User: The target is an HTH gntR-type domain-containing protein from Micromonosporaceae.

Target sequence: MIDFRAERAVYQQLADLLREQIVSGDVEPGGLLPSSTRLEQEHGVSRETVRRALAVLRSEGLVVTEPSYGTRVRVAEERARVAVPRGASVISRPATVEEREQLDVALGGHVLVVMVGGRVRGRYAADRTELTFS

Starting minibinder: DPGVEYRLLFYQLPGVYYAIIKDEEGRQVASVLLFDGKIKVFIRRKPANPELVAELIEEAKEILRAMAAN

The predicted pose of the binder on its target:
């Protein structure tokens, strides 16, 4: 609920509420946030307030806005499928400098390391990989 | 049980981490969410192989914790 008396600006509070929908699982990756008109009506805020709140979420890299379609939680576009053998283990760790270039991983991004018998079977960009299990 | 496959996908968003488990048809079976050090698990669809899905959920939790530990 927005508190118009609080020190935290109204647009920041709205951004917090929308961020909560993402981190609570109410809106999952690829899902749409409520429309700007709906947000204005539901929260009793101006169009400018909604615009600023969405800009905060965009600057944080949480959402993308598509003209005529709305604002949705950001997703990676392509994924390679990697079969995980029985008995394998999978770990995640930050990519090394070399791996960032070799695997096209952004700073702060992770690699998934698939291992069998203590030996590395492969290293994959976590945000562009689907691991398959059976 | 035999021949059932699942896919595990990770999304690293600023401050929040997701793992999505999908069946062979691409339908979402489970989601694992990590935010502020807390894990939430959502069962979206009854799995054909619930033991394998439970194992993948536990593995997803460990991977998400590693991502958040940066």

Reply: Every structure and binding change discussed here comes from a model's prediction of the interface, with nothing measured.

User: What does E5N do?

Reply: It is predicted to be damaging. The binder's Glu5, in a loop, rests against the target's Thr132 and Ser134, while the shorter asparagine reaches only Thr132. Contacts with the target's Glu28 and Pro29 also disappear, so the cost may extend beyond this loop. The starting design remains the current lead.

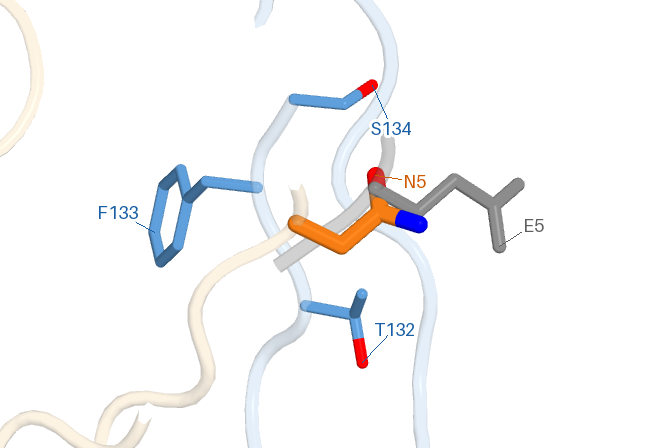
E5N beside target Thr132, Phe133 and Ser134, with the old side chain gray, the new one orange and target residues blue. In every panel, a dashed line is a polar contact in that particular model; the text goes by what most predictions agree on, which may be fewer bonds.

User: How about R7H?

Reply: Predicted affinity holds steady, so the lead stays. On the binder's first strand, Arg7 forms a salt bridge with the target's Glu130 but sits near its positively charged Arg81. Histidine hydrogen-bonds to target Glu130 and Thr132 instead. Those bonds and reduced repulsion may offset the lost bridge.

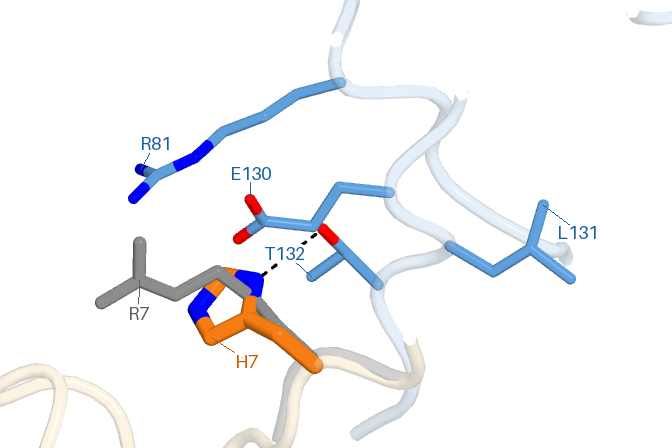
R7H with target Arg81, Glu130, Leu131 and Thr132.

User: And A66L, in the binder's helix?

Reply: This is predicted to be tolerated, but is not kept. Alanine touches the target's Ser92, and leucine extends to Ile91 as well. There seems to be room for bulk here, with little reward for it.

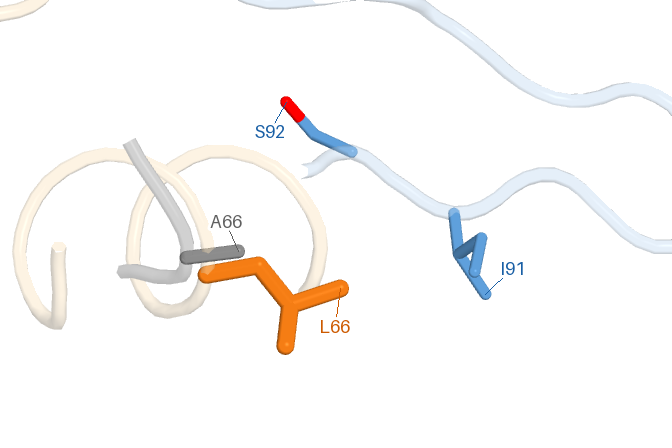
A66L near target Ile91 and Ser92.

User: What happens with R7Q+L9W?

Reply: The variant is expected to be a much weaker binder, and the model cannot place it reliably. In the lead, binder Arg7 pairs with target Glu130, and Leu9 lies against target Arg79 and Glu130. Tryptophan may be too bulky there, but the two substitutions cannot be separated.

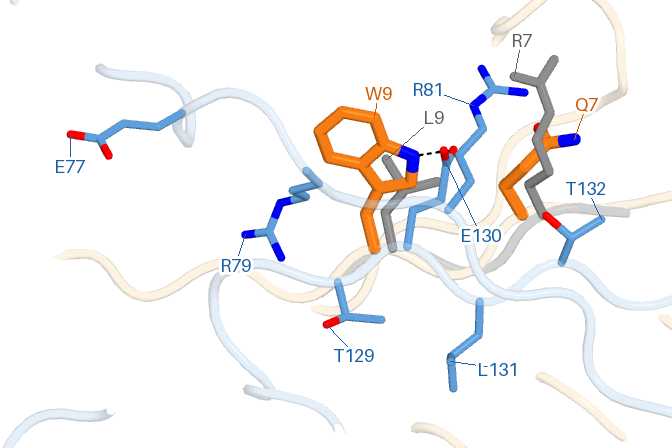
R7Q+L9W amid target Arg79, Arg81, Glu130 and Thr132.

User: What about R7I?

Reply: The predicted effect is neutral, leaving the lead unchanged. Isoleucine, well suited to strands, touches the target's Glu130 while giving up both the salt bridge and the proximity to its Arg81. Arginine's attraction and repulsion may roughly cancel.

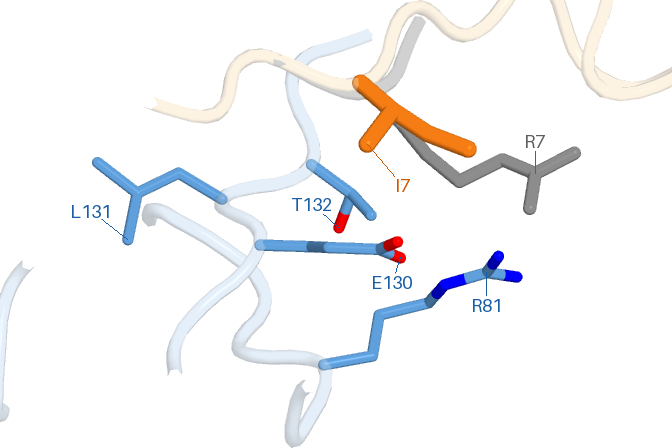
R7I with target Arg81, Glu130, Leu131 and Thr132.

User: How does F42H+A66D fare?

Reply: Predicted affinity hardly moves, and neither is adopted. On the binder's fourth strand, Phe42 lies against target Gly25, whereas histidine only grazes Ser24 and Gly25. Aspartate at binder position 66 keeps the contact with target Ser92. Neither original side chain looks essential, though opposing effects could cancel.

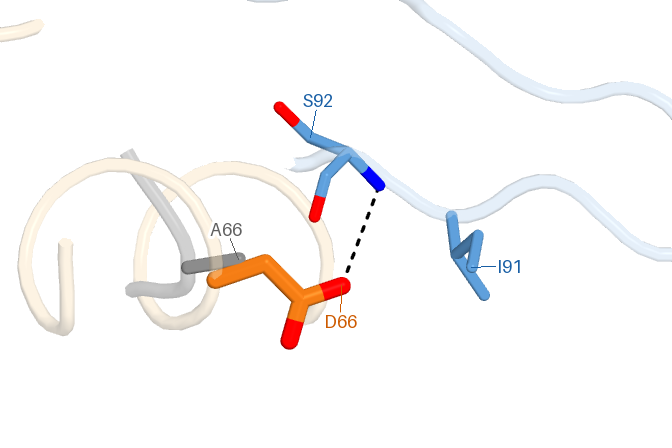
The A66D site of this variant, with target Ile91 and Ser92.

User: And L9F+F42W?

Reply: The pair is predicted to be severely damaging. Binder Phe9 still meets target Arg79 and Glu130, and Trp42 touches target Ser24 in place of Gly25. However, binder Arg7 loses its salt bridge and its contact with target Arg81. Since Arg7 is replaceable, that alone is a poor explanation. Either larger ring might disturb the fit.

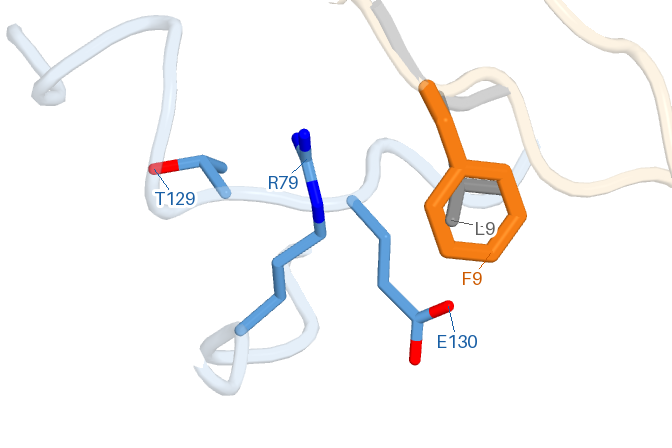
The L9F site, with target Arg79, Thr129 and Glu130.

User: What does L9E+L52G do?

Reply: Predicted affinity falls. Binder Glu9 keeps leucine's neighbors but brings a negative charge close to the target's Glu130, and Arg7's salt bridge disappears. In the binder's helix, Gly52 loses the contact leucine makes with target Ser134. Charge repulsion and glycine's tendency to loosen helices are both plausible causes.

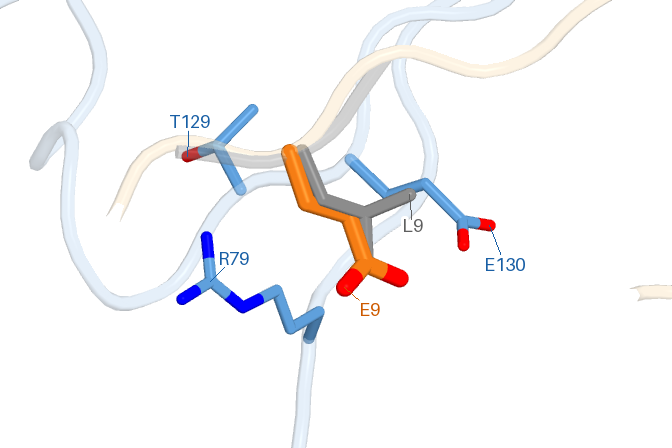
The L9E site, with target Arg79, Thr129 and Glu130.

User: How about R7V?

Reply: It is predicted to be tolerated, without displacing the lead. Like isoleucine, valine touches the target's Glu130 with no salt bridge and no charge beside its Arg81. This supports the idea that binder position 7 needs no positive charge.

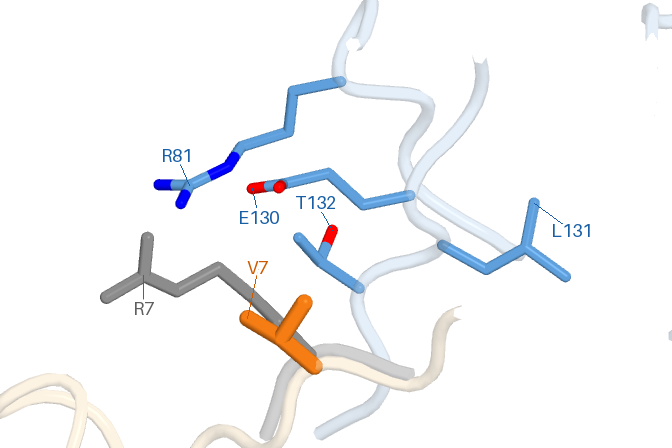
R7V with target Arg81, Glu130, Leu131 and Thr132.

User: What is the effect of L8E+Y11K?

Reply: The predicted effect is strongly negative, and no dependable binding arrangement emerges. In the lead, binder Leu8 shares a backbone hydrogen bond with target Leu131 and leans on Phe133, while Tyr11 contacts target Pro29, Val75 and Arg79. Charges probably suit these largely nonpolar surroundings poorly, though either substitution could dominate.

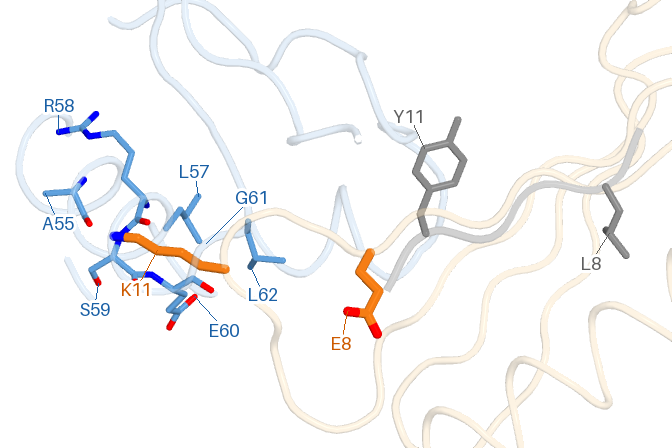
L8E+Y11K laid onto the earlier design's pose, with target Leu57, Arg58, Ser59, Glu60, Gly61 and Leu62.

User: And L52H?

Reply: Predicted binding is about the same, so leucine stays. Histidine preserves the binder helix's contact with target Ser134 and adds Phe133, while binder Arg7 loses its salt bridge. This spot appears to accept a polar ring.

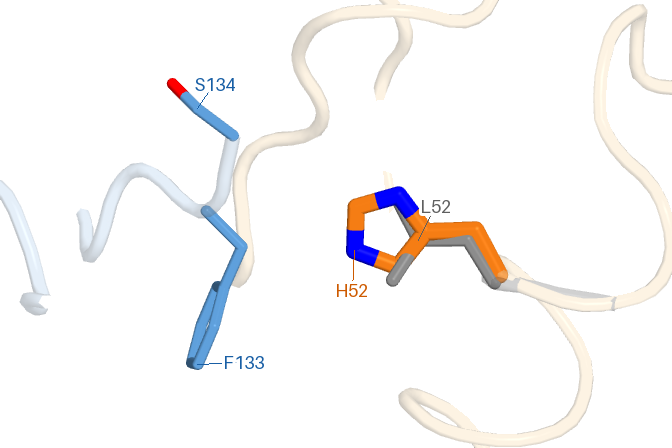
L52H by target Phe133 and Ser134, with the old binder laid onto the new pose.

User: What about F35Y?

Reply: The predicted effect is negligible, and it is not retained. Either ring on the binder's third strand sits against the target's Val23, and tyrosine's hydroxyl gains no hydrogen bond to the target.

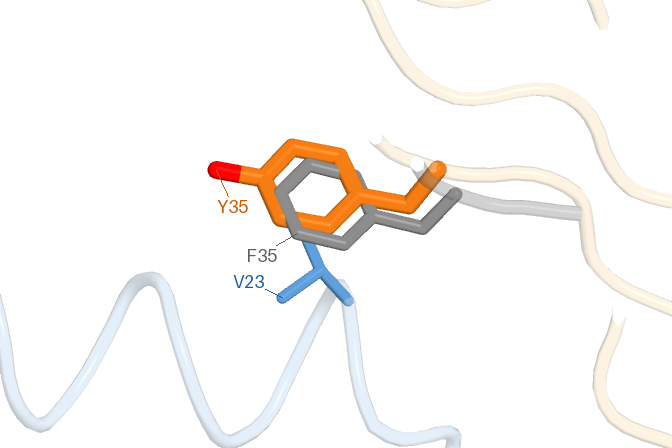
F35Y next to target Val23.

User: How does E59L fare?

Reply: It is predicted to be advantageous and becomes the current lead. Glu59, in the binder's helix, only brushes the target's Ser89, Val90 and Phe133. Leucine settles against Val90 and Phe133, and binder Ile63 now also reaches target Leu112. The likely reason is that a hydrophobic side chain covers this greasy patch without the cost of stripping water from a charge.

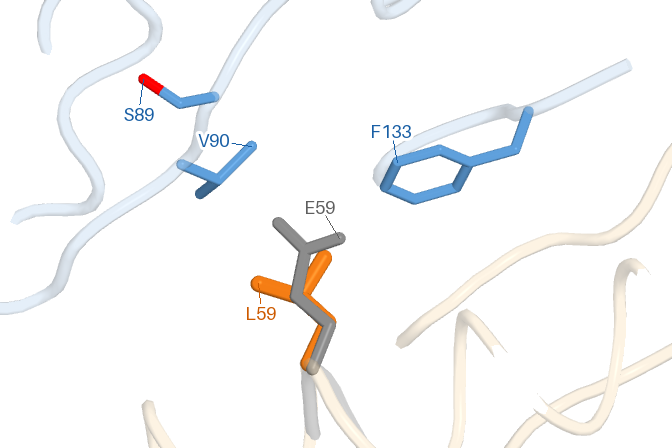
E59L with target Ser89, Val90 and Phe133.

User: What does I43F+A66S do on that background?

Reply: Predicted affinity is essentially level with the E59L lead, which stays. Binder position 43, on the fourth strand, has no lasting target contact with either side chain. Ser66 adds a hydrogen bond to the backbone of target Ser92, while binder Arg7 loses touch with Glu130. The new bond brings no net gain in this pairing.

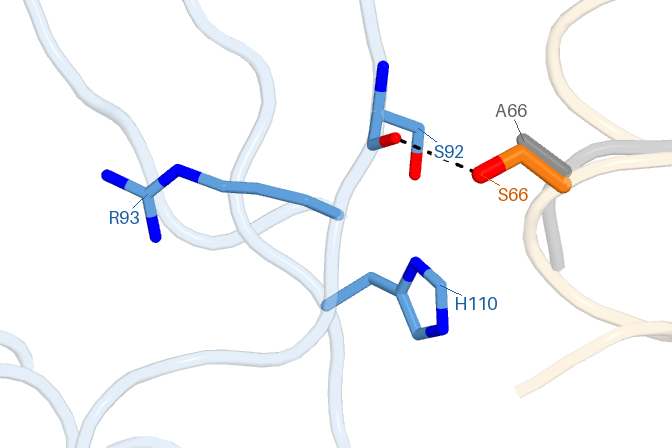
The A66S site, with target Ser92, Arg93 and His110.

User: And Y6H+F10N?

Reply: This variant is expected to be a far weaker binder, and it docks differently. In the lead, binder Tyr6 and Phe10 make backbone hydrogen bonds to target Phe133 and Arg79 respectively, and Phe10 also meets target Leu112. His6 touches Phe133 without that bond, and Asn10 merely skims target Glu60, Gly61, Ala126 and Asp127. One or both aromatic residues probably help hold the first strand in register.

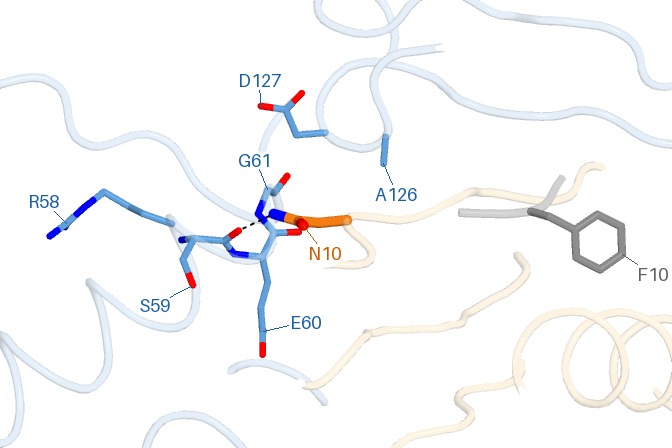
The F10N site near target Glu60, Gly61, Ala126 and Asp127, with the old binder laid onto the new pose.

User: What happens with R44K+A66S?

Reply: Predicted affinity rises sharply, making this the current lead. In a binder loop, Arg44's salt bridge to target Glu28 gives way to Lys44 resting on target Gly25 and hydrogen-bonding to its backbone. Ser66 again bonds to the backbone of target Ser92.

Elsewhere, binder Gln12 gains a hydrogen bond to the backbone of target His110, Leu13 meets target Leu62 and Pro14 meets target Glu60, while Tyr11 leaves target Pro29 and Val75. This suggests the binder's sheet reseats itself. Because A66S brings no gain alongside I43F, lysine may be the driver, but neither substitution is tested alone.

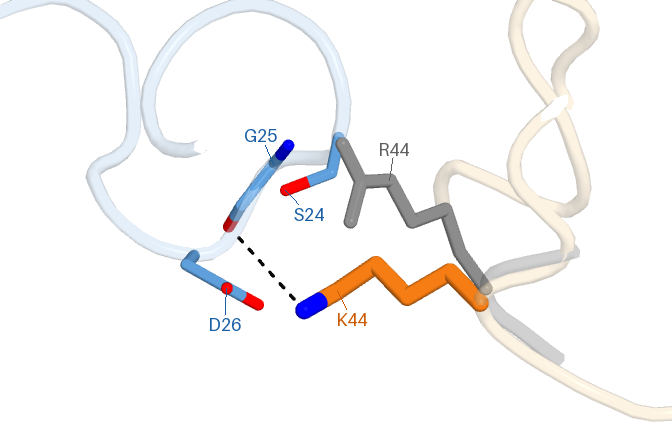
The R44K site by target Ser24, Gly25 and Asp26, with the old binder laid onto the new pose.

User: Which design is best overall, and what does this target want?

Reply: The best carries R44K+E59L+A66S. It is expected to be a much stronger binder than the start, and its interface is modelled with confidence.

Final sequence: DPGVEYRLLFYQLPGVYYAIIKDEEGRQVASVLLFDGKIKVFIKRKPANPELVAELIELAKEILRSMAAN

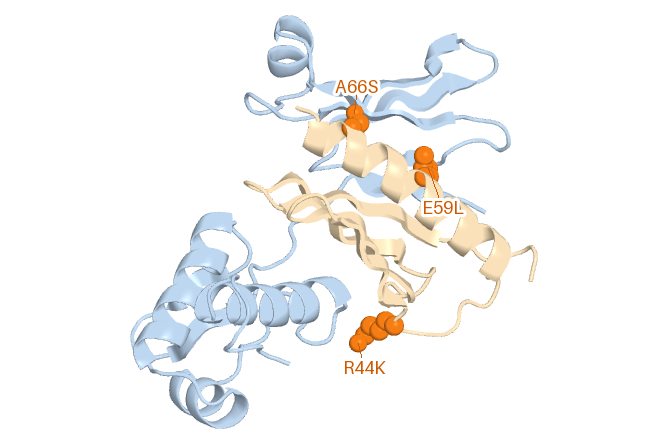
The final complex, with the target pale blue, the binder pale orange and side chains that differ from the start as orange spheres.

The predictions favor a first strand whose backbone bonds to target Phe133, Leu131 and Arg79, with aromatic residues at binder positions 6, 10 and 11 and leucines at 8 and 9. Charges at 8, 9 or 11, rings at 9 and smaller polar residues at 6 or 10 look risky, though all that evidence comes from paired substitutions. Position 7 accepts histidine, isoleucine or valine, while position 5 prefers glutamate to asparagine.

Along the binder's helix, the predictions favor hydrophobic Leu56, Leu59 and Ile63 over the target's Phe133, Val90 and Leu112, with leucine in place of glutamate at 59 the clearest single gain. Glycine at 52 is suspect, although histidine fits.

On the binder's sheet, Tyr18, Leu33 and Phe42 cover target Val23, and Lys40 pairs with target Glu20. Around these contacts, the predictions favor Lys44 together with Ser66, each offering a hydrogen bond to the target's backbone.